The target is an AsnC-family transcriptional regulator from Hymenobacter, or possibly one domain of it.

Target sequence: MARNYELDDTDRRILALLIDDAKMPYTEIARKVHVSGGTVHVRMARLEELGIVQGATLKIDYQKLGYGVRAFLGIYLQKSSVYESVVAALRQIPEVVSIDFTTGAYGIFARLICRDTNHLREVLHEQIQLIEGIERTETLISLEEAFNRPIQLQEVSEDVG

Starting nanobody (VHH) binder, numbered sequentially along the chain: QVQLVESGGGLAKPGGSLRLSCVATGTLSSINVMGWYRQAPGKDRELVAEIRSSGTTYYADSVKGRFTISRDDAKNAVYLQMSDLKSEDTAVYYCNIRDLRFSGGIFTLDRYWGQGTRVTVSS

Computed backbone of the complex, before any changes:
């Protein structure tokens, strides 16, 4: 039986600060959370060792880099048994940036990032179409990403205000 | 609204030849892959041959050197020339076409199947 990781309030406050600003210096974190810098170092080392903190990446405006089309691809599988082979094929396509195995009408829901609609058409026509096990797909082009944010961690307790 | 009509099946002797044809009609937009599958009694449907719009072909090992696939994009047709037929080629042959359509703001990929044409090879 896998154990649940139990985070105390200090751990959650450290993480909440770093979720908002991954470059915040540990000395500033220590001040805001009311612990020593050494405590922040020890807590972060443990969170990394446990695999709770898996690293940090940049948030990038891909539209400014020429990737102006975000699309959502729903895939109907010929049968459920081809799921793994289809995912393996999709993983090889760089424009496919996420895949979920879903309930509902689709078996697979994928997100694509492409330069433009011609590029999206090429990916669909020259790569997705070639995958055995796909019966049908529907691709929606995102007109606007209204927001995209991490889940906000809940605090265990609050100081009396 | 897409129909695939196969023809050209029938009876053949070992070592004989048949030519299968498949014509697609209806609302088609951008066909990349056309192909032939077959299903023998008691077996799963298997890919026999396919041809891309580029002209690139694939053949199953069991038919290489004996079967030739070709296409006529003006007619939305795909053909399978079968030569040196063997008893193990006996099956129902199905035409398959993959089409990409853009309509109503949505890209749709569909795979279409014909109803099949029977090929029997016996002495």
């Amino acid at each position: 039986m896998a154990r649940n990781y139990e985070l105390d309030d200090t751990d959650r406050r450290i993480l909440a600060l770093l979720i908002d600003d991954a470059k915040m210096p540990y000395t500033e974190i220590a001040r805001k959370v009311h612990v020593s810098g050494g405590t922040v170092h020890v807590r972060m080392a443990r969170l990394e060792e446990l695999g709770i903190v898996q690293g940090a990446t940049l948030k990038i405006d891909y539209q400014k880099l020429g990737y102006g089309v975000r699309a959502f691809l729903g895939i109907y599988l010929q049968k459920s048994s081809v799921y793994e082979s289809v995912v393996a094929a999709l993983r090889q396509i760089p424009e496919v940036v996420s895949i979920d195995f879903t309930t509902g009408a689709y078996g697979i829901f994928a997100r694509l990032i492409c330069r433009d609609t011609n590029h999206l058409r090429e990916v669909l026509h020259e790569q997705i179409q070639l995958i055995e096990g796909i019966e049908r797909t529907e691709t929606l082009i995102s007109l606007e990403e209204a927001f995209n944010r991490p889940i906000q961690l809940q605090e265990v307790s609050e100081d009396v205000g | 609204q897409v129909q695939l009509v196969e023809s050209g099946g029938g009876l053949a002797k070992p070592g004989g030849s048949l030519r299968l044809s498949c014509v697609a009609t209806g609302t088609l937009s951008s066909i990349n892959v056309m192909g032939w599958y077959r299903q023998a009694p008691g077996k799963d449907r298997e890919l026999v041959a396919e041809i891309r719009s580029s002209g690139t072909t694939y053949y199953a090992d069991s038919v290489k050197g004996r079967f030739t696939i070709s296409r006529d994009d003006a007619k939305n047709a795909v053909y399978l020339q079968m030569s040196d037929l063997k008893s193990e080629d006996t099956a129902v042959y199905y035409c398959n076409i993959r089409d990409l359509r853009f309509s109503g703001g949505i890209f749709t990929l569909d795979r279409y199947w014909g109803q099949g044409t029977r090929v029997t090879v016996s002495s």

All structures and binding outcomes described here are computed, and none has been measured.

The first trial makes the edit p.Asn32Asp in CDR1, where the binder's Asn32 rests against target His125 and hydrogen-bonds with His125 and Gln129. The variant ranks far lower, and the starting design remains the parent sequence. The model cannot place the variant reliably on the target. An added negative charge may be poorly tolerated in this sequence, near target Glu126.

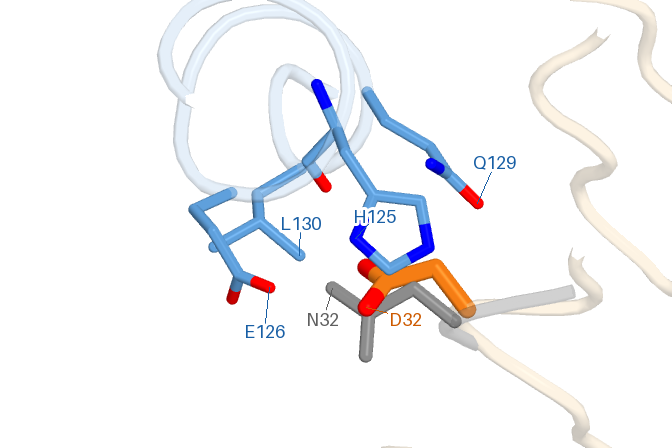
p.Asn32Asp laid onto the parent's pose, with the old side chain in gray, the new one in orange, and target His125, Glu126, Gln129 and Leu130 in blue. These views use one predicted model apiece and draw its polar contacts as dashes; the text follows the consensus of the predictions, so the two can differ.

Trial 2 combines p.Leu28Ile in CDR1 with p.Glu50Tyr in CDR2. Binder Leu28 has no stable target contact, while Glu50 lies near the like-charged target Glu132. Predicted affinity increases, and both edits enter the parent sequence. Neither new residue touches the target consistently, but binder Val33 now meets target Gln129 and binder Arg52 bonds to the backbone of target Glu126, while binder Leu109 loses target Leu124. Relief of charge repulsion is a plausible cause, although the two edits are not separated.

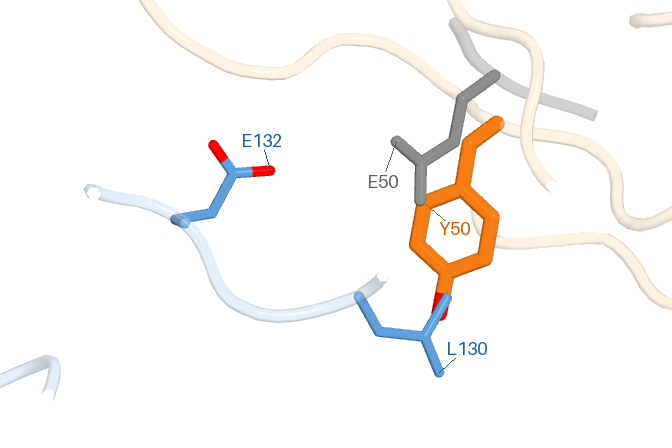
p.Glu50Tyr with target Leu130 and Glu132.

Trial 3 pairs p.Asn32Ala with p.Ile106Tyr in CDR3. Binder Asn32 now hydrogen-bonds with target His125, Glu126 and Gln129, and Ile106 lies against the target strand at Glu138 and Leu140. The pair is computed to be strongly unfavorable and is dropped. No dependable binding mode emerges. Alanine cannot form side-chain hydrogen bonds and tyrosine may crowd the strand, so either could be responsible.

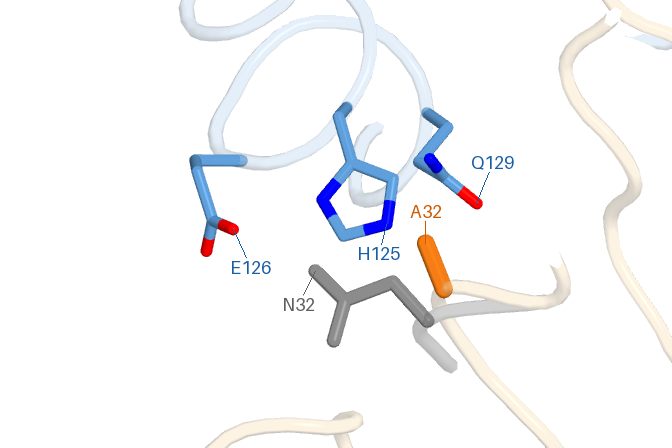
p.Asn32Ala with target His125, Glu126 and Gln129.

In trial 4, p.Asp110Asn replaces a CDR3 residue that packs against target Arg136 and forms a salt bridge with it. Predicted affinity decreases, and the parent sequence is kept. Asn110 retains the packing without the charge pairing, and CDR1 loses hydrogen bonds to target Arg121, Glu126 and Gln129. The cost may come from those more distant losses rather than from the salt bridge itself.

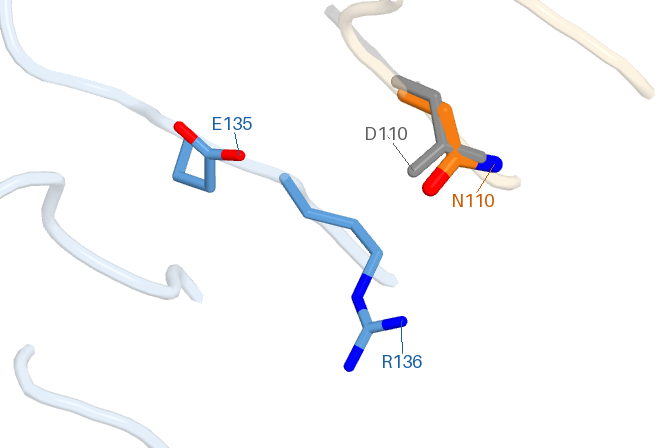
p.Asp110Asn with target Glu135 and Arg136.

Trial 5 applies p.Asn32Thr and p.Asp110Lys, altering the binder's hydrogen-bonding partner for target His125, Glu126 and Gln129 and its salt-bridge partner for target Arg136. The variant ranks much lower and is set aside. Its placement on the target is uncertain. Lysine would put a positive charge beside Arg136, and the branched threonine may not reach the partners of asparagine, but their shares are unknown.

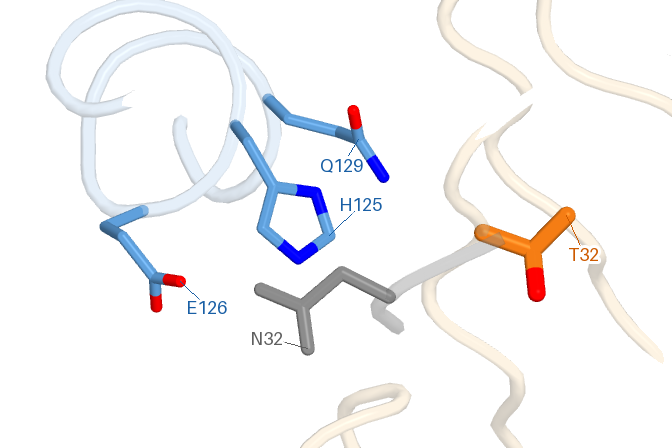
p.Asn32Thr with target His125, Glu126 and Gln129.

Trial 6 makes two CDR3 edits, p.Leu100His and p.Ile106Tyr. Binder Leu100 sits against the target helix at Leu124 and His125, and Ile106 against target Glu138 and Leu140. Predicted affinity is far lower, so neither is retained. The model settles on no clear complex. A polar histidine may suit Leu124 poorly, although the tyrosine, shared with trial 3, could explain both results.

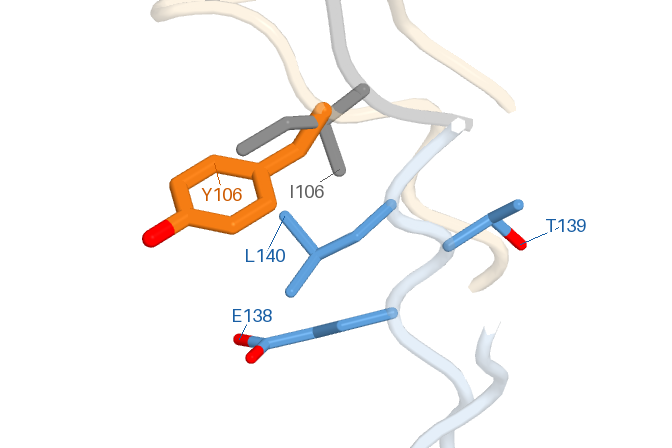
p.Ile106Tyr with target Glu138, Thr139 and Leu140.

Trial 7 introduces p.Phe107Gln and p.Thr108His in CDR3. Binder Phe107 covers target Leu120, Arg121 and Leu124 and pairs its backbone with target Thr139, whereas Thr108 only grazes target Arg136, Thr137 and Glu138. The combination is computed to be highly unfavorable, and the parent sequence stands. No reliable arrangement is found. Loss of the aromatic ring from a hydrophobic patch is the likelier cause, though histidine may contribute.

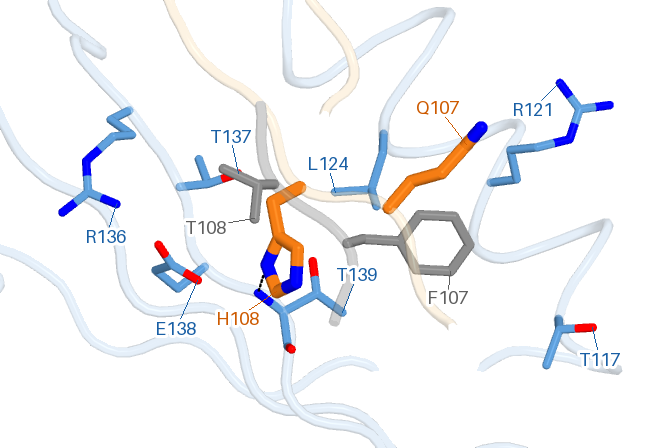
p.Phe107Gln and p.Thr108His with target Thr117, Arg121, Leu124 and Arg136 through Thr139.

In trial 8, p.Leu100Arg and p.Asp110Thr replace the binder leucine that meets target Leu124 and His125 and the aspartate paired with target Arg136. Predicted affinity decreases sharply, and the edits are discarded. The complex is too uncertain to assign contacts. Arginine would bring charge onto a hydrophobic spot near target Arg121, but its effect cannot be separated from that of threonine.

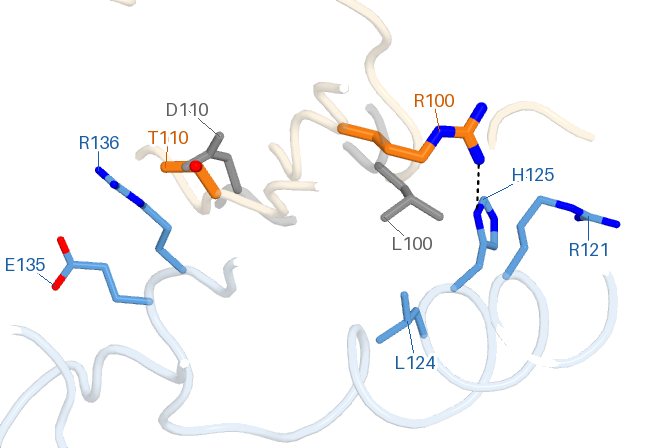
p.Leu100Arg and p.Asp110Thr with target Arg121, Leu124, His125, Glu135 and Arg136.

Trial 9 makes p.Asn32Asp in the current parent sequence, where binder Asn32 hydrogen-bonds with target His125, Glu126 and Gln129. The variant ranks higher and becomes the parent sequence. Asp32 packs against target His125 and hydrogen-bonds with Gln129. Binder Arg52 and Arg111 gain bonds to the target backbone at His125 and Ile131, respectively, while binder Ser30 and Val33 lose hydrogen bonds. Only p.Leu28Ile and p.Glu50Tyr distinguish this background from that of trial 1, so removing Glu50 may have made another negative charge tolerable on a binder facing acidic residues.

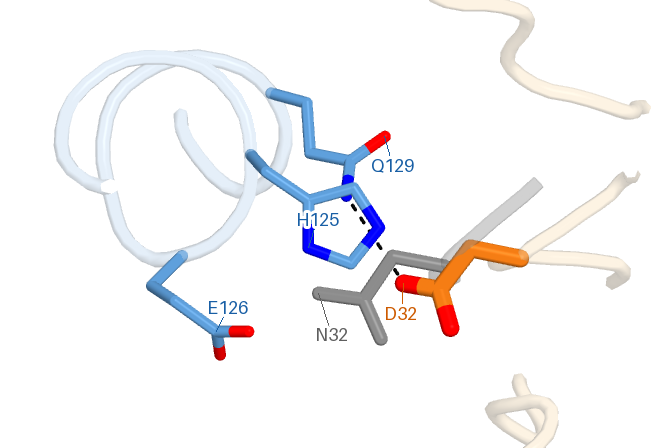
p.Asn32Asp with target His125, Glu126 and Gln129.

Trial 10 combines p.Arg98Gly and p.Phe102Leu in CDR3. Binder Arg98 bonds to the backbone of target Gln129 and forms a salt bridge with target Glu132, while Phe102 only brushes target Ile141. Predicted affinity is much lower, and the pair is not kept. The model finds no convincing way to seat the binder. Glycine removes a charged anchor and may loosen the loop, which probably matters more than the leucine, though neither is tested alone.

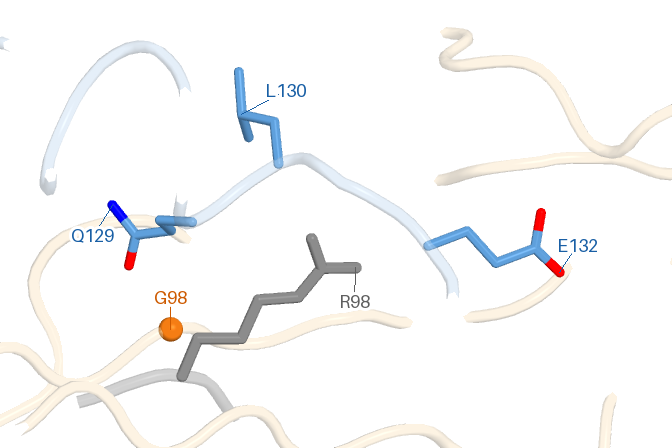
p.Arg98Gly with target Gln129, Leu130 and Glu132.

The edit in trial 11 is p.Arg52His in CDR2, where binder Arg52 bonds to the backbone of target His125 and forms a salt bridge with target Glu126. It is computed to be strongly unfavorable, and arginine stays. His52 makes only marginal contact with those residues, and a new hydrogen bond from binder Asp32 to target His125 does not compensate. Histidine probably lacks the reach and charge this site favors.

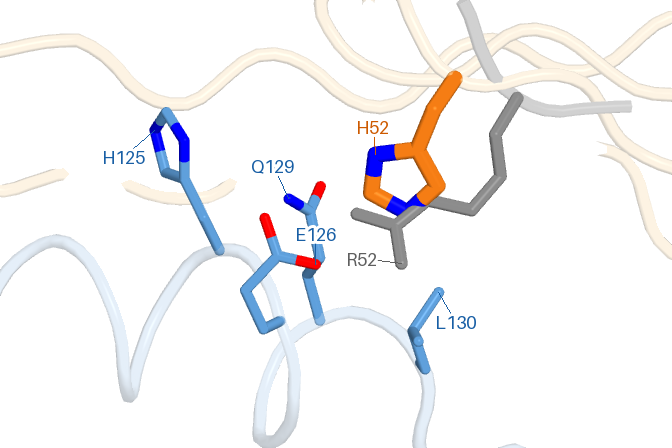
p.Arg52His with target His125, Glu126, Gln129 and Leu130.

Trial 12 makes p.Tyr50Phe, at a binder residue that by now rests against target Leu130. The variant ranks lower, so tyrosine is retained. Phe50 has no lasting target contact. The hydroxyl may help position the ring, but no hydrogen bond from it to the target is modelled, and the reason remains unclear.

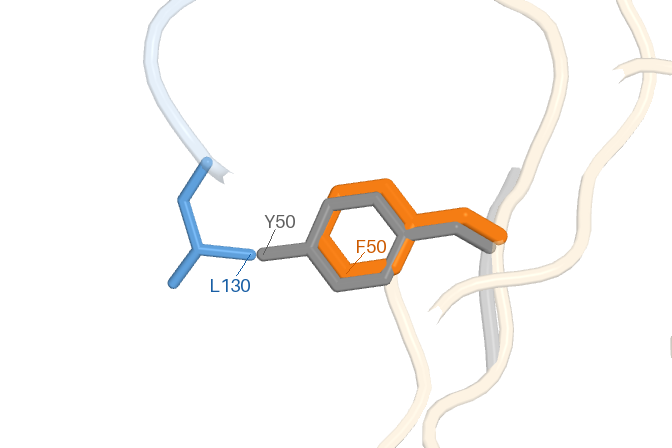
p.Tyr50Phe with target Leu130.

In trial 13, p.Asp110Ser replaces the binder aspartate that packs and pairs with target Arg136. Predicted affinity is essentially unchanged, and the parent sequence keeps aspartate. Ser110 only skims target Glu135 and Arg136, and binder Arg101 no longer sits near the like-charged Arg136. The salt bridge therefore appears dispensable here, perhaps because reduced repulsion offsets its loss.

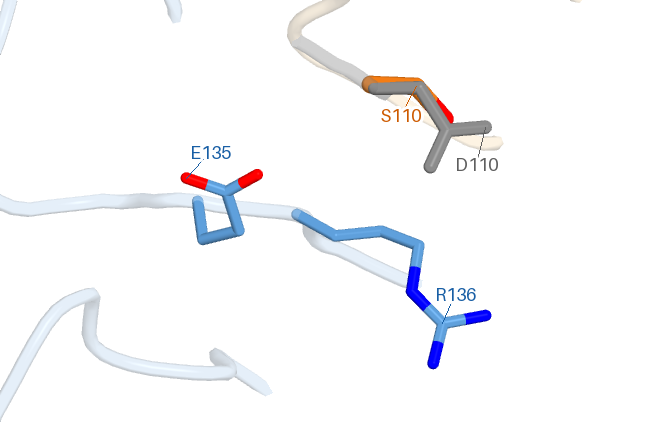
p.Asp110Ser with target Glu135 and Arg136.

Trial 14 pairs p.Ile106Val with p.Thr108Tyr. Binder Ile106 contacts target Leu140, and Thr108 lies loosely along target Arg136, Thr137 and Glu138. The pair is computed to be favorable, and both edits join the parent sequence. Val106 keeps the Leu140 contact, and Tyr108 packs against Glu138. Binder Arg101 is no longer close to target Arg136, and binder Asp110 keeps its salt bridge but not its packing there. Better coverage of the strand and less repulsion may both help, though neither edit is isolated.

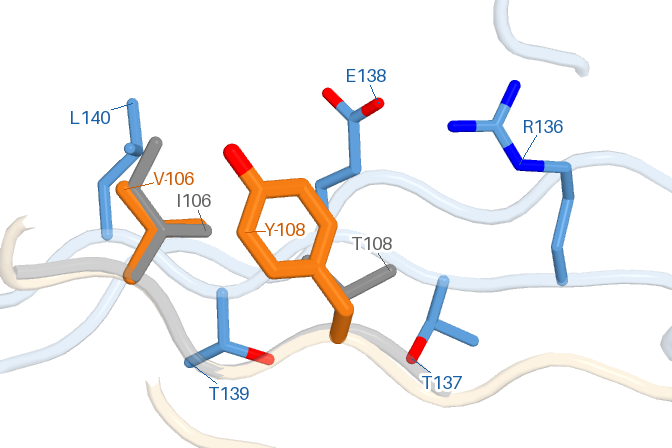
p.Ile106Val and p.Thr108Tyr with target Arg136 through Leu140.

Trial 15 applies p.Tyr108Gln and p.Asp110Asn, replacing the binder ring that lies on target Glu138 and the acid paired with target Arg136. Predicted affinity decreases, and the parent sequence is unchanged. Gln108 makes only faint contact with target Thr137 and Glu138, and Asn110 touches Arg136 without a salt bridge. Lost ring packing may contribute, but p.Asp110Asn alone already ranks lower in trial 4.

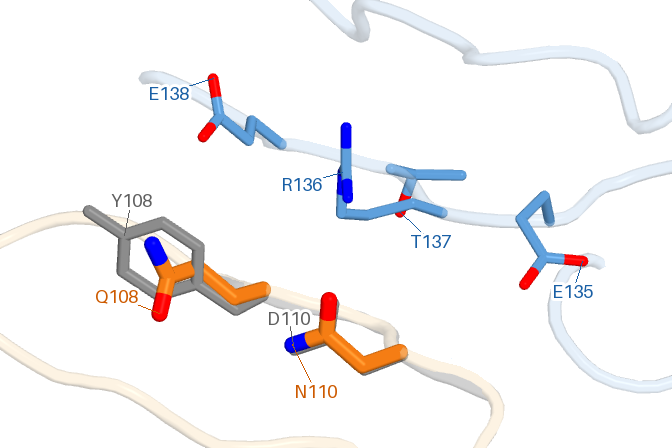
p.Tyr108Gln and p.Asp110Asn with target Glu135 through Glu138.

Trial 16 makes p.Arg52Tyr, replacing the binder arginine that engages the backbone of target His125 and the charge of target Glu126. The variant ranks far lower and is not carried forward. Tyr52 packs against target His125 and Leu130 but makes neither polar interaction. The binder's framework also loses the salt bridge from Asp44 to target Lys79 and the contact of Leu47 with target Glu132. As with histidine, a ring seems unable to replace a long, positively charged side chain.

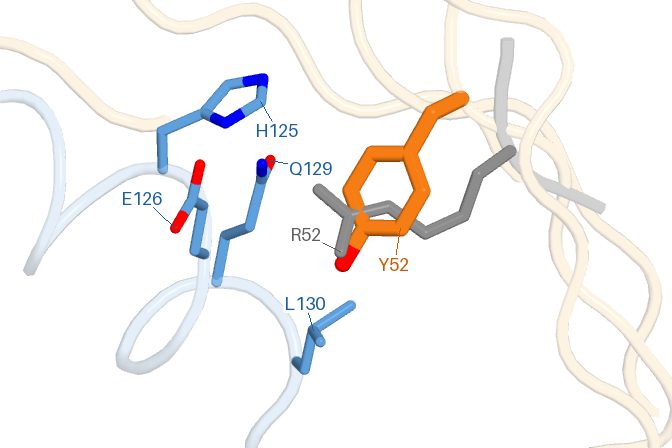
p.Arg52Tyr with target His125, Glu126, Gln129 and Leu130.

The best design comes from trial 14 and carries p.Leu28Ile, p.Asn32Asp, p.Glu50Tyr, p.Ile106Val and p.Thr108Tyr. Its predicted affinity is far higher than that of the starting design, and its interface is modelled with moderate confidence.

Final sequence: QVQLVESGGGLAKPGGSLRLSCVATGTISSIDVMGWYRQAPGKDRELVAYIRSSGTTYYADSVKGRFTISRDDAKNAVYLQMSDLKSEDTAVYYCNIRDLRFSGGVFYLDRYWGQGTRVTVSS

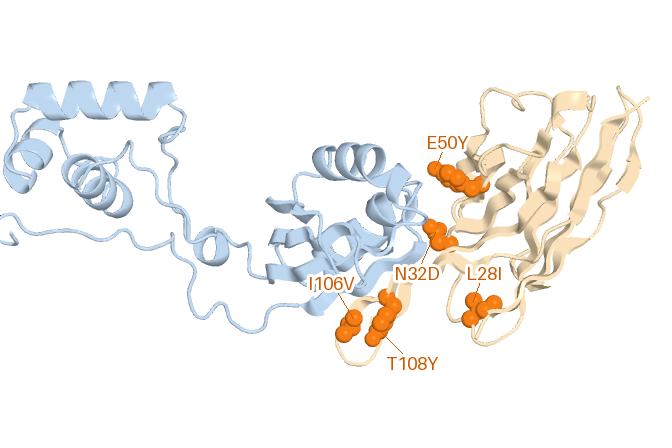
The whole final complex, with the target in pale blue, the binder in pale orange and the side chains that differ from the start as orange spheres.

Against this target, the predictions favor a CDR3 that pairs its backbone with the strand at target Glu135, Thr137 and Thr139 and lays hydrophobic side chains on the neighboring helix. Binder Leu100, Phe107 and Leu109 supply this packing around target Leu120, Leu124 and Ile128, while Val106 and Tyr108 cover target Leu140 and Glu138. The acidic residues call for arginines: binder Arg52 for target Glu126, and binder Arg98 and Arg111 for target Glu132. Of these, only Arg52 is tested alone. Tyrosine is preferred to phenylalanine at binder position 50, beside target Leu130, and aspartate is favored at binder position 32 only in the background carrying Ile28 and Tyr50. Binder position 110 accepts aspartate or serine better than asparagine.

The predictions argue against histidine or tyrosine at binder position 52. On the weaker evidence of paired edits, they also disfavor an acid at binder position 50, alanine or threonine at 32, glycine at 98, polar or charged residues at 100 and 107, tyrosine at 106, and a positive charge facing target Arg136.